Target, a YHS domain-containing protein from Armatimonadota: MQLADYTNDKGEIVCPVMGTIIKDKSKAVGTYDFEGKRYYFCCGGCPELFEADPAKYSDGKALEPETKTDEHDH

Starting design, a 78-residue minibinder: SMMLKALLDGIYPYVTRLAKEEPDRAIDIATRTARRAKRENEHEDDEETKRIIADFFKDAVREILRIKRELEAAAANN

In silico complex, binder last:
């Protein structure tokens, strides 16, 4: 069985919940396989959220930046 | 830092109370809070700061999901 690791556009393994880059797979707090990909998690809570709703996090849309107003903080 | 912990300690009761009515929104707020805290403190190589953020997120997620499961169980039994 050979599952592709879930990665960002640069090929870096990222937690699908937090967006944290996981440079060392052995330090991930857990993994979860979903729809042919292996997901790695950076901290507690992330595996639980993913397991509760994998479709919400599996395509990376949950990590999208969403606000523009905080960019101009004085 | 102590300011970060005070902020997160204030957000925790808000999101856990919100979860009783809007658990998915509470999850989103807790997740964004943790992401922002990580981003704003990423230059600090401080294990206490990392632990404060991680503990907040873990504790909030576990409680919100517990509440969400109770709401789902109640709906399924009616």
């Amino acid at each position: 069985m050979q599952l592709a690791d879930y990665t960002n556009d640069k090929g870096e393994i990222v937690c699908p919940v937090m967006g944290t880059i996981i440079k060392d797979k052995s330090k991930a707090v857990g993994t979860y396989d979903f729809e042919g990909k292996r997901y790695y998690f950076c901290c507690g809570g992330c595996p639980e959220l993913f397991e509760a709703d994998p479709a919400k996090y599996s395509d990376g849309k949950a990590l999208e930046p969403e606000t523009k107003t905080d960019e101009h903080d004085h | 830092s102590m300011m970060l912990k005070a902020l997160l300690d204030g957000i925790y009761p808000y999101v856990t109370r919100l979860a009783k009515e809007e658990p998915d929104r509470a999850i989103d707020i807790a997740t964004r809070t943790a992401r922002r805290a990580k981003r704003e403190n990423e230059h600090e190589d401080d294990e206490e700061t990392k632990r404060i953020i991680a503990d907040f997120f873990k504790d909030a997620v576990r409680e919100i999901l517990r509440i969400k499961r109770e709401l789902e169980a109640a709906a399924a039994n009616n």

The site on the target combines loop residues V17, M18, T20 and C43 to G45 with helical residues including C46, E48, L49, K56, Y57, A62 and L63. Much of it is nonpolar, with charges at E48 and K56. The binder faces it with its second and third helices. Nothing here is measured in an experiment: all structures and binding outcomes are computed predictions.

Every change is made in the binder. Each mutant is built from, and compared with, the best design so far, called the template.

## Mutant 1

Binder R35 hydrogen-bonds to the backbone of target V17 and A62, while R36 has no lasting contact. Binder F57 covers target V17, M18, G45, C46 and L49, and binder L65 rests on target E48 and L49. Would you keep or drop a mutant with R35→S, R36→E, F57→Y and L65→P?

Drop it; predicted binding suffers badly, and no reliable complex emerges. Serine probably cannot match arginine's reach, and proline may disrupt helix 3, but the changes cannot be judged separately.

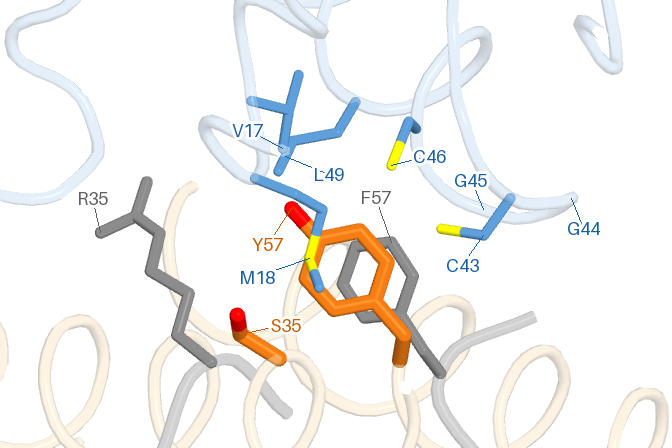
Binder F57→Y and R35→S near target V17, M18, C46 and L49, with old side chains gray, new ones orange and target residues blue. Throughout, dashed lines are the polar contacts of just the one model drawn; the text counts only contacts that most of the models share.

## Mutant 2

Binder D59 and A74 lie in helix 3 with no regular partner on the target. Would you classify D59→N with A74→R as affinity-enhancing, affinity-reducing or neutral?

Neutral, by prediction, so the template stays. Neither new side chain engages the target, which likely explains the tolerance.

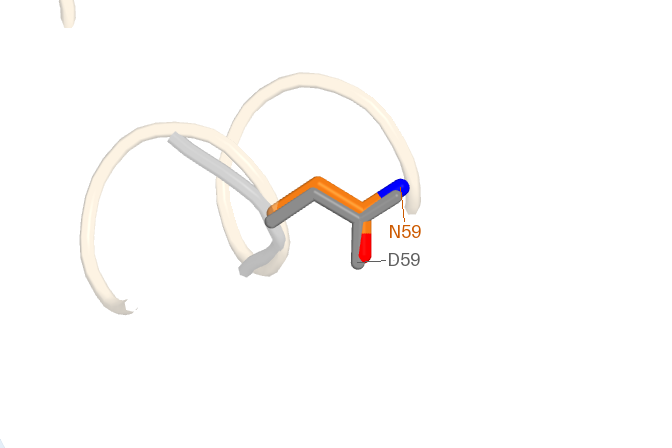
Binder D59→N, with no target residue near enough to draw.

## Mutant 3

Binder A34 and R35 both touch target M18, with R35 also bonding to target backbone. Binder K58 meets target G44, and binder R62 forms a salt bridge with target E48. How would A34→I, R35→W, K58→D and R62→D change engagement with the target?

They greatly weaken predicted engagement and are discarded. The binder's placement becomes uncertain. Plausibly, tryptophan cannot reproduce arginine's hydrogen bonds, and the new aspartate at 62 repels target E48.

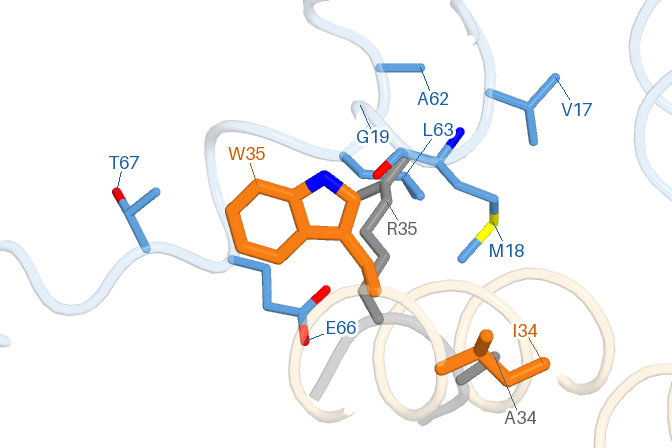
Binder R35→W and A34→I near target V17, M18, A62 and L63.

## Mutant 4

In helix 2, binder I27 leans on target L49, and binder K38 on target M18. If I27→Y and K38→E were made, would binding suffer?

Yes, predicted binding would suffer severely, so neither is kept. No trustworthy bound arrangement remains. Tyrosine may be too bulky beside target L49, or glutamate may be a poor neighbor for the target's M18 loop.

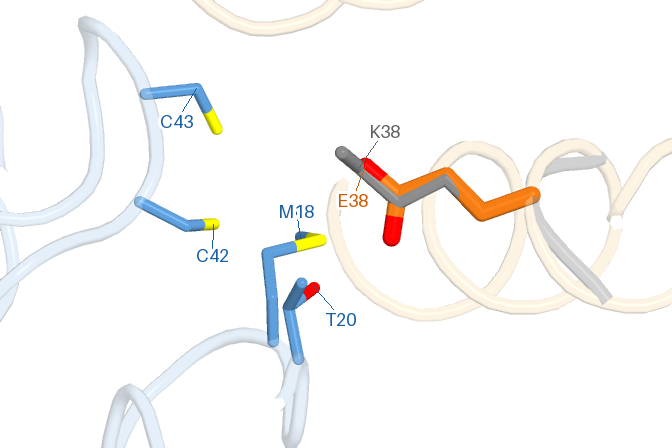
Binder K38→E, overlaid on the template's pose, near target M18, T20 and C43.

## Mutant 5

Binder R35 bonds to target backbone, while binder F57, V61 and L65 line up along helix 3, each touching target L49. Would you keep or drop R35→E, F57→L, V61→N and L65→E?

Drop them; computed binding falls steeply, leaving no dependable pose. Polar side chains probably spoil the nonpolar strip, and a glutamate at 65 would face the like charge of target E48.

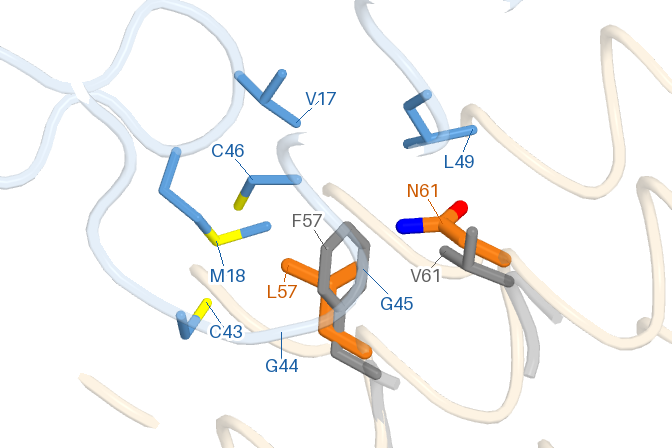
Binder F57→L and V61→N, overlaid on the template's pose, near target M18, G45, C46 and L49.

## Mutant 6

Binder F57 sits among target V17, M18, G45, C46 and L49, and binder L65 against target E48 and L49. Is F57→Y with L65→Y affinity-enhancing, affinity-reducing or neutral?

Strongly affinity-reducing in the prediction, and the template stands. The binder cannot be placed with confidence. Burying a hydroxyl at 57 may be costly, or a ring may not fit at 65; either could account for the loss.

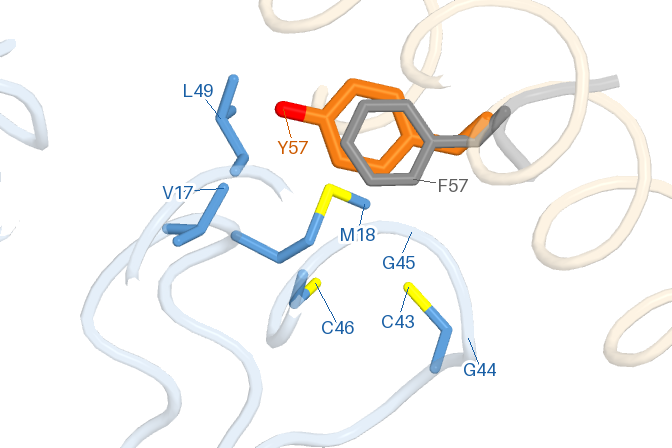
Binder F57→Y near target V17, M18, G45, C46 and L49.

## Mutant 7

Binder M3 is a loop residue with no stable target contact. Binder T31, in helix 2, only grazes target V17, M18 and L49. How would M3→S and T31→I change engagement?

They strengthen predicted engagement, and this mutant becomes the template. Binder I31 nestles against target V17, L49 and Y57, and binder F57 now reaches target C43. Since S3 stays out of the interface, the likely cause is the exchange of a small polar side chain for a larger hydrocarbon over a nonpolar patch.

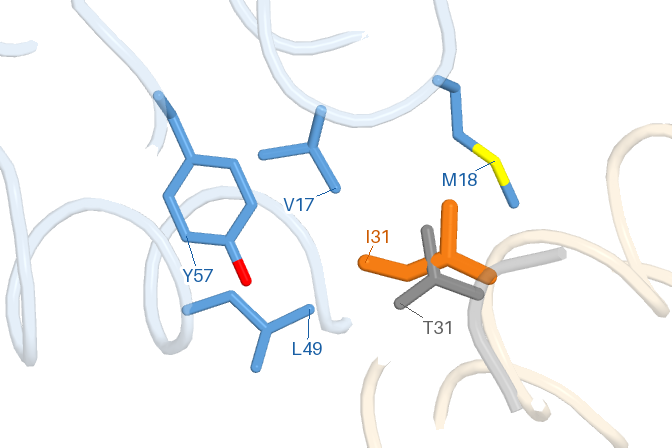
Binder T31→I near target V17, M18, L49 and Y57.

## Mutant 8

Binder K58 touches target G44, whereas binder L4, E22 and E63 make no consistent target contact. If L4→I, E22→D, K58→R and E63→R were made, would binding suffer?

No, it is predicted to hold steady, and the template is unchanged. Binder R58 meets target G44 as lysine does and the others find no partner, so the interface appears much the same.

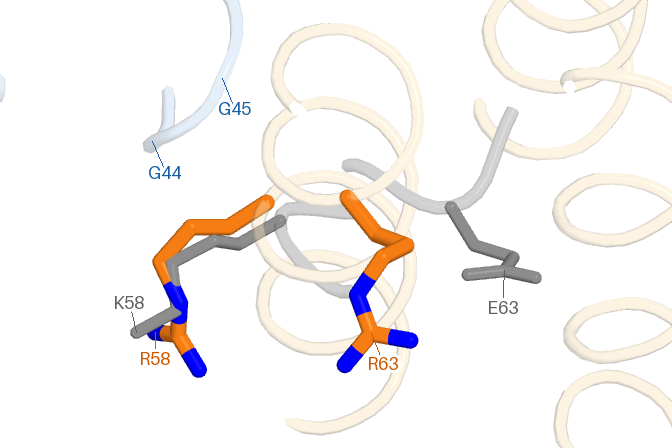
Binder K58→R and E63→R, shown with target G44 and G45.

## Mutant 9

Binder K58 again starts against target G44, and binder R69, farther along helix 3, has no settled contact. Would you keep or drop K58→E with R69→K?

Either way; predicted binding hardly shifts, and the changes are not carried forward. Binder E58 still touches target G44, and binder R35 adds a hydrogen bond to the backbone of target L63. The contact at 58 seems not to need a positive charge.

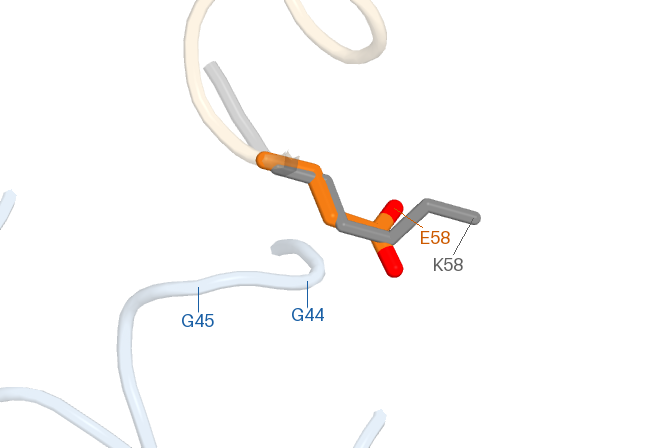
Binder K58→E beside target G44 and G45.

## Mutant 10

Binder G10, in helix 1, does not engage the target. Binder A34, in helix 2, touches target M18. Is G10→R with A34→K affinity-enhancing, affinity-reducing or neutral?

Affinity-enhancing, as modelled, and both changes enter the template. Binder K34 spans target M18 and C43, and binder I31 gains target M18. Binder R35 trades its backbone bond to target A62 for one to M18. Lysine's long hydrocarbon stem probably covers surface that alanine cannot. Binder R10 makes no contact, though replacing glycine may steady its helix.

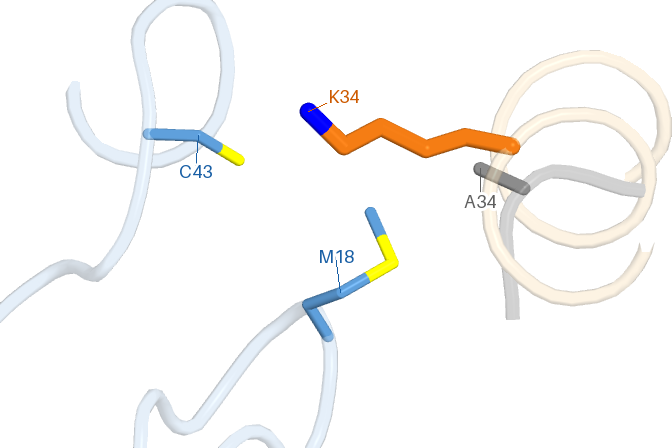
Binder A34→K beside target M18 and C43.

## Mutant 11

Binder R35 now hydrogen-bonds to the backbone of target V17 and M18, and binder K38 to target T20. How would R35→F and K38→T change engagement?

They sharply weaken modelled engagement and are set aside. Binder F35 lies on target M18 and L63 without hydrogen bonds, and binder T38 loses hold of the target. Binder I31 also slips off target V17 and M18, and binder F57 off M18. The polar bonds may therefore hold this target loop against the binder's nonpolar residues.

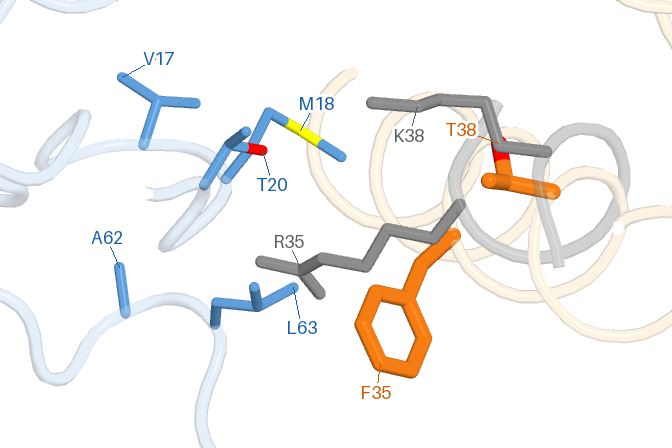
Binder R35→F and K38→T near target V17, M18, T20 and L63.

## Mutant 12

Binder D24 brushes target K56, with which binder D28 forms a salt bridge. Binder I31 covers target V17, M18 and L49, and binder R35 bonds to the adjoining backbone. If D24→Q, D28→Y, I31→Y and R35→I were made, would binding suffer?

Yes, it is expected to suffer heavily, and the template stays. No credible complex is found. The new side chains can supply neither the salt bridge nor arginine's hydrogen bonds, and tyrosine at 31 may crowd the patch.

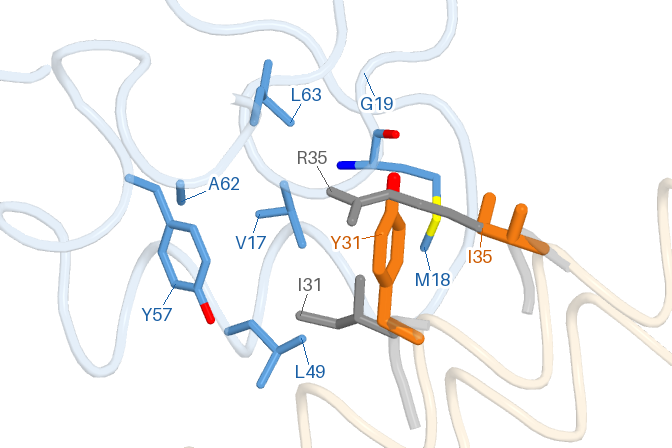
Binder I31→Y and R35→I, overlaid on the template's pose, near target V17, M18, L49 and Y57.

## Mutant 13

Binder K38 hydrogen-bonds to target T20, and binder F57 lies across target M18, C43 to C46, and L49. Would you keep or drop K38→L with F57→E?

Drop them; predicted binding is far poorer, with no well-defined pose. Glutamate would put a charge on a largely nonpolar surface, and leucine's side chain cannot hydrogen-bond. Both probably contribute.

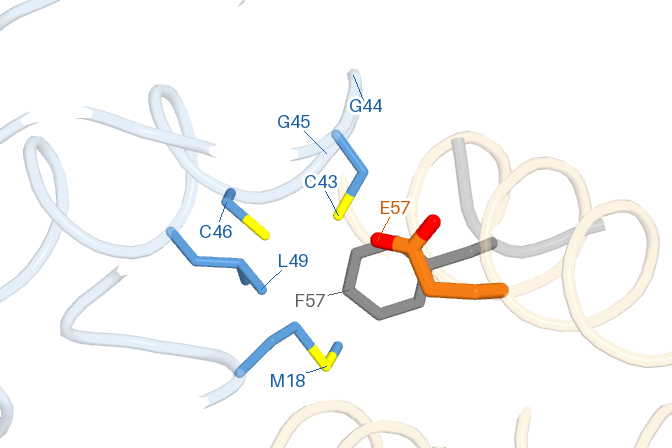
Binder F57→E near target M18, C43, C46 and L49.

## Mutant 14

Binder P13 and E21 in helix 1, and A74 in helix 3, have no persistent target contacts. Binder K58 touches target G44. Is the combination P13→D, E21→I, K58→E and A74→R affinity-enhancing, affinity-reducing or neutral?

Affinity-enhancing, by prediction, and all four join the template. The contacts do not explain why: binder E58 still meets target G44, and the rest gain no partner. K58→E and A74→R each appear in an earlier neutral mutant, which hints at a role for helix 1. Removing its proline might stabilize the fold, but no mutant isolates that change.

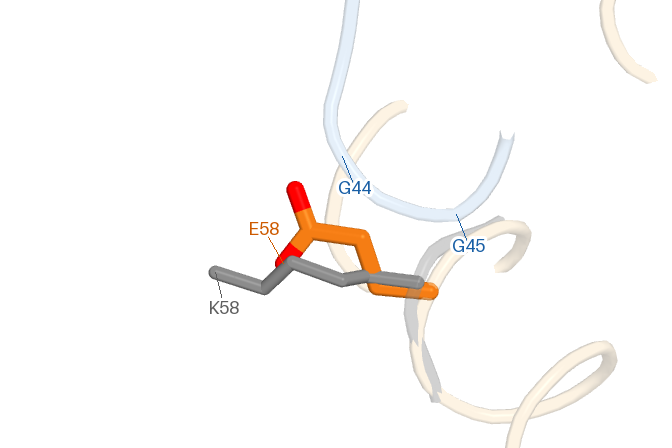
Binder K58→E next to target G44 and G45.

## Mutant 15

Binder D28 pairs with target K56, and binder F57 covers target M18, G45, C46 and L49. How would D28→E and F57→L change engagement?

They weaken computed engagement by a wide margin and are not kept. Binder E28 loses the salt bridge and rests on target L63, while binder L57 only skims the target. Binder I31 shifts from target Y57 to L63. Charge and nonpolar character are both preserved, so side-chain length and shape seem to matter at one or both positions.

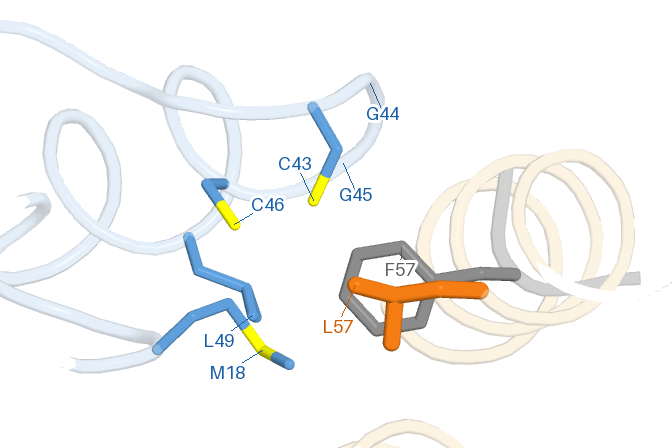
Binder F57→L near target M18, C43, C46 and L49.

## Mutant 16

Binder D24 makes glancing contact with target K56, and binder E58 touches target G44. If D24→Y and E58→Q were made, would binding suffer?

Yes, predicted binding would suffer greatly, so the template is retained. There is no reliable pose to inspect, and the modest original contacts do not explain so large a loss. Because position 58 accepts lysine, arginine and glutamate, suspicion falls on D24→Y, which adds bulk and removes a negative charge near target K56.

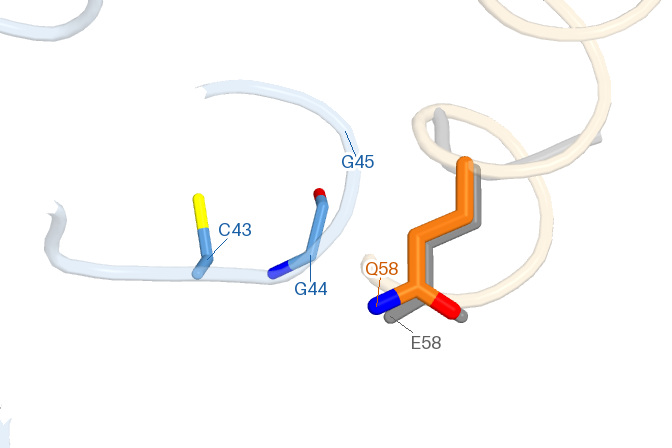
Binder E58→Q, overlaid on the template's pose, near target C43, G44 and G45.

## Mutant 17

Binder D28 pairs with target K56, and binder K34 lies on target M18 and C43. Binder F57 covers target M18, G45, C46 and L49, and binder E58 meets target G44. Would you keep or drop D28→N, K34→R, F57→Y and E58→M?

Drop them; modelled binding suffers. Binder R34 and M58 preserve the old contacts, but N28 loses the salt bridge. Binder Y57 gains target C43 and G44 while leaving L49, and binder I31 leaves target Y57. A salt bridge gained between binder R62 and target E48 apparently cannot offset these losses.

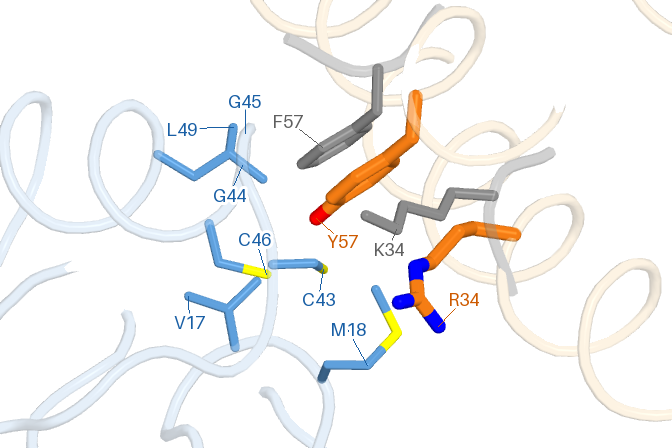
Binder F57→Y and K34→R near target M18, C43, G44 and L49.

## Mutant 18

Binder I31, F57 and L65 all touch target L49, among other residues, and binder K34 meets target M18 and C43. Is the combination I31→V, K34→M, F57→Y and L65→W affinity-enhancing, affinity-reducing or neutral?

Severely affinity-reducing, as computed, and it is discarded. The bound position is unresolved. Valine may underfill its patch, and tryptophan may overfill the space at 65. Every mutant with tyrosine at 57 fares worse, though always alongside other changes.

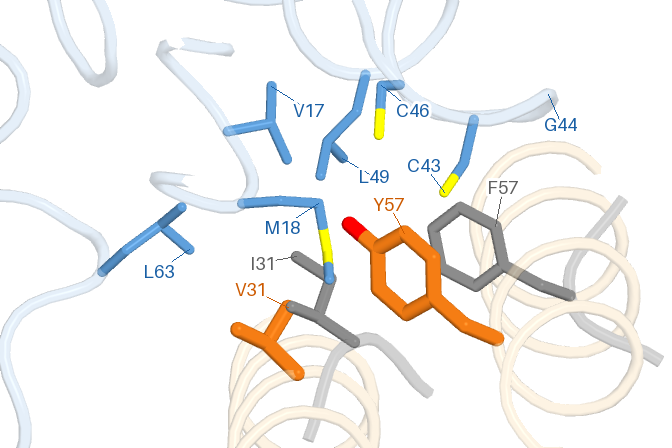
Binder F57→Y and I31→V near target V17, M18, C46 and L49.

## Mutant 19

Binder K38 hydrogen-bonds to target T20, and binder V61 sits on target G45 and L49. How would K38→F and V61→I change engagement?

They greatly weaken predicted engagement, and the template stands. Binder I61 keeps the same partners, whereas F38 has no stable contact. Losing the lysine is the likelier cause, although isoleucine's extra bulk against target G45 could also matter.

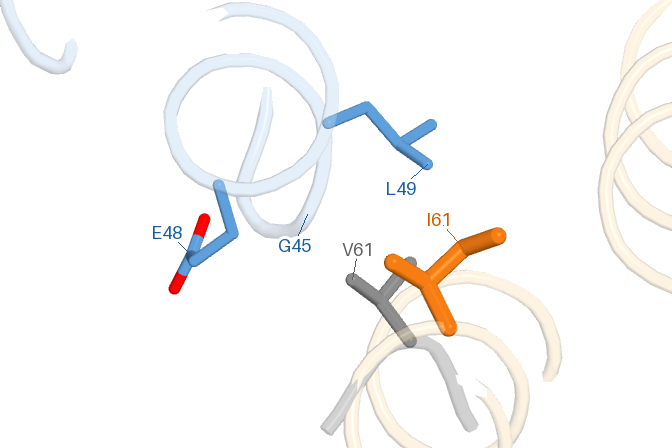
Binder V61→I near target G45, E48 and L49.

## What the predictions favor

The best design overall is mutant 14: SMSLKALLDRIYDYVTRLAKIEPDRAIDIAIRTKRRAKRENEHEDDEETKRIIADFFEDAVREILRIKRELEARAANN

It carries M3→S, G10→R, P13→D, E21→I, T31→I, A34→K, K58→E and A74→R. Its predicted binding is far better than the starting design's, and its interface is modelled with confidence.

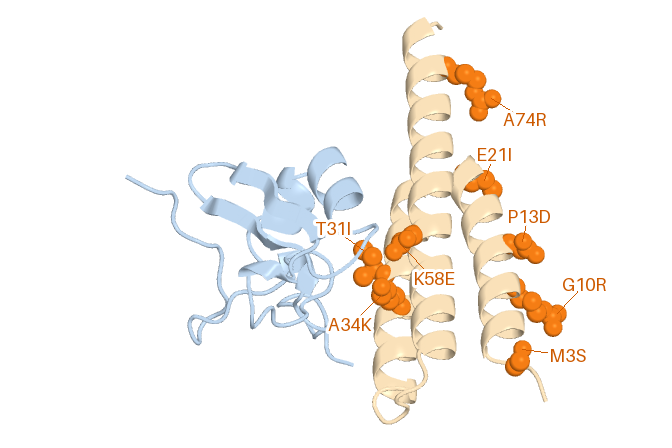
The whole final complex, with the target pale blue, the binder pale orange and side chains that differ from the start as orange spheres.

The predictions favor closely fitted nonpolar cover over target V17, M18, C46 and L49. The binder supplies it with isoleucine at 31 and phenylalanine at 57, flanked by the aliphatic I27, V61 and L65. A long side chain at 34, such as lysine, extends that cover to target C43.

Around this core, they favor polar side chains with suitable reach: binder D28 for target K56, binder R35 for the backbone of target V17 and M18, and binder K38 for target T20. Binder D24 also appears worth retaining, while position 58 accepts either charge.

They disfavor replacing binder D28, R35, K38 or F57, putting charges into the nonpolar core, and placing aromatic rings at 27, 31 or 65 or proline at 65. Because every mutant combines changes, these preferences are inferences, firmest where losses recur at the same position.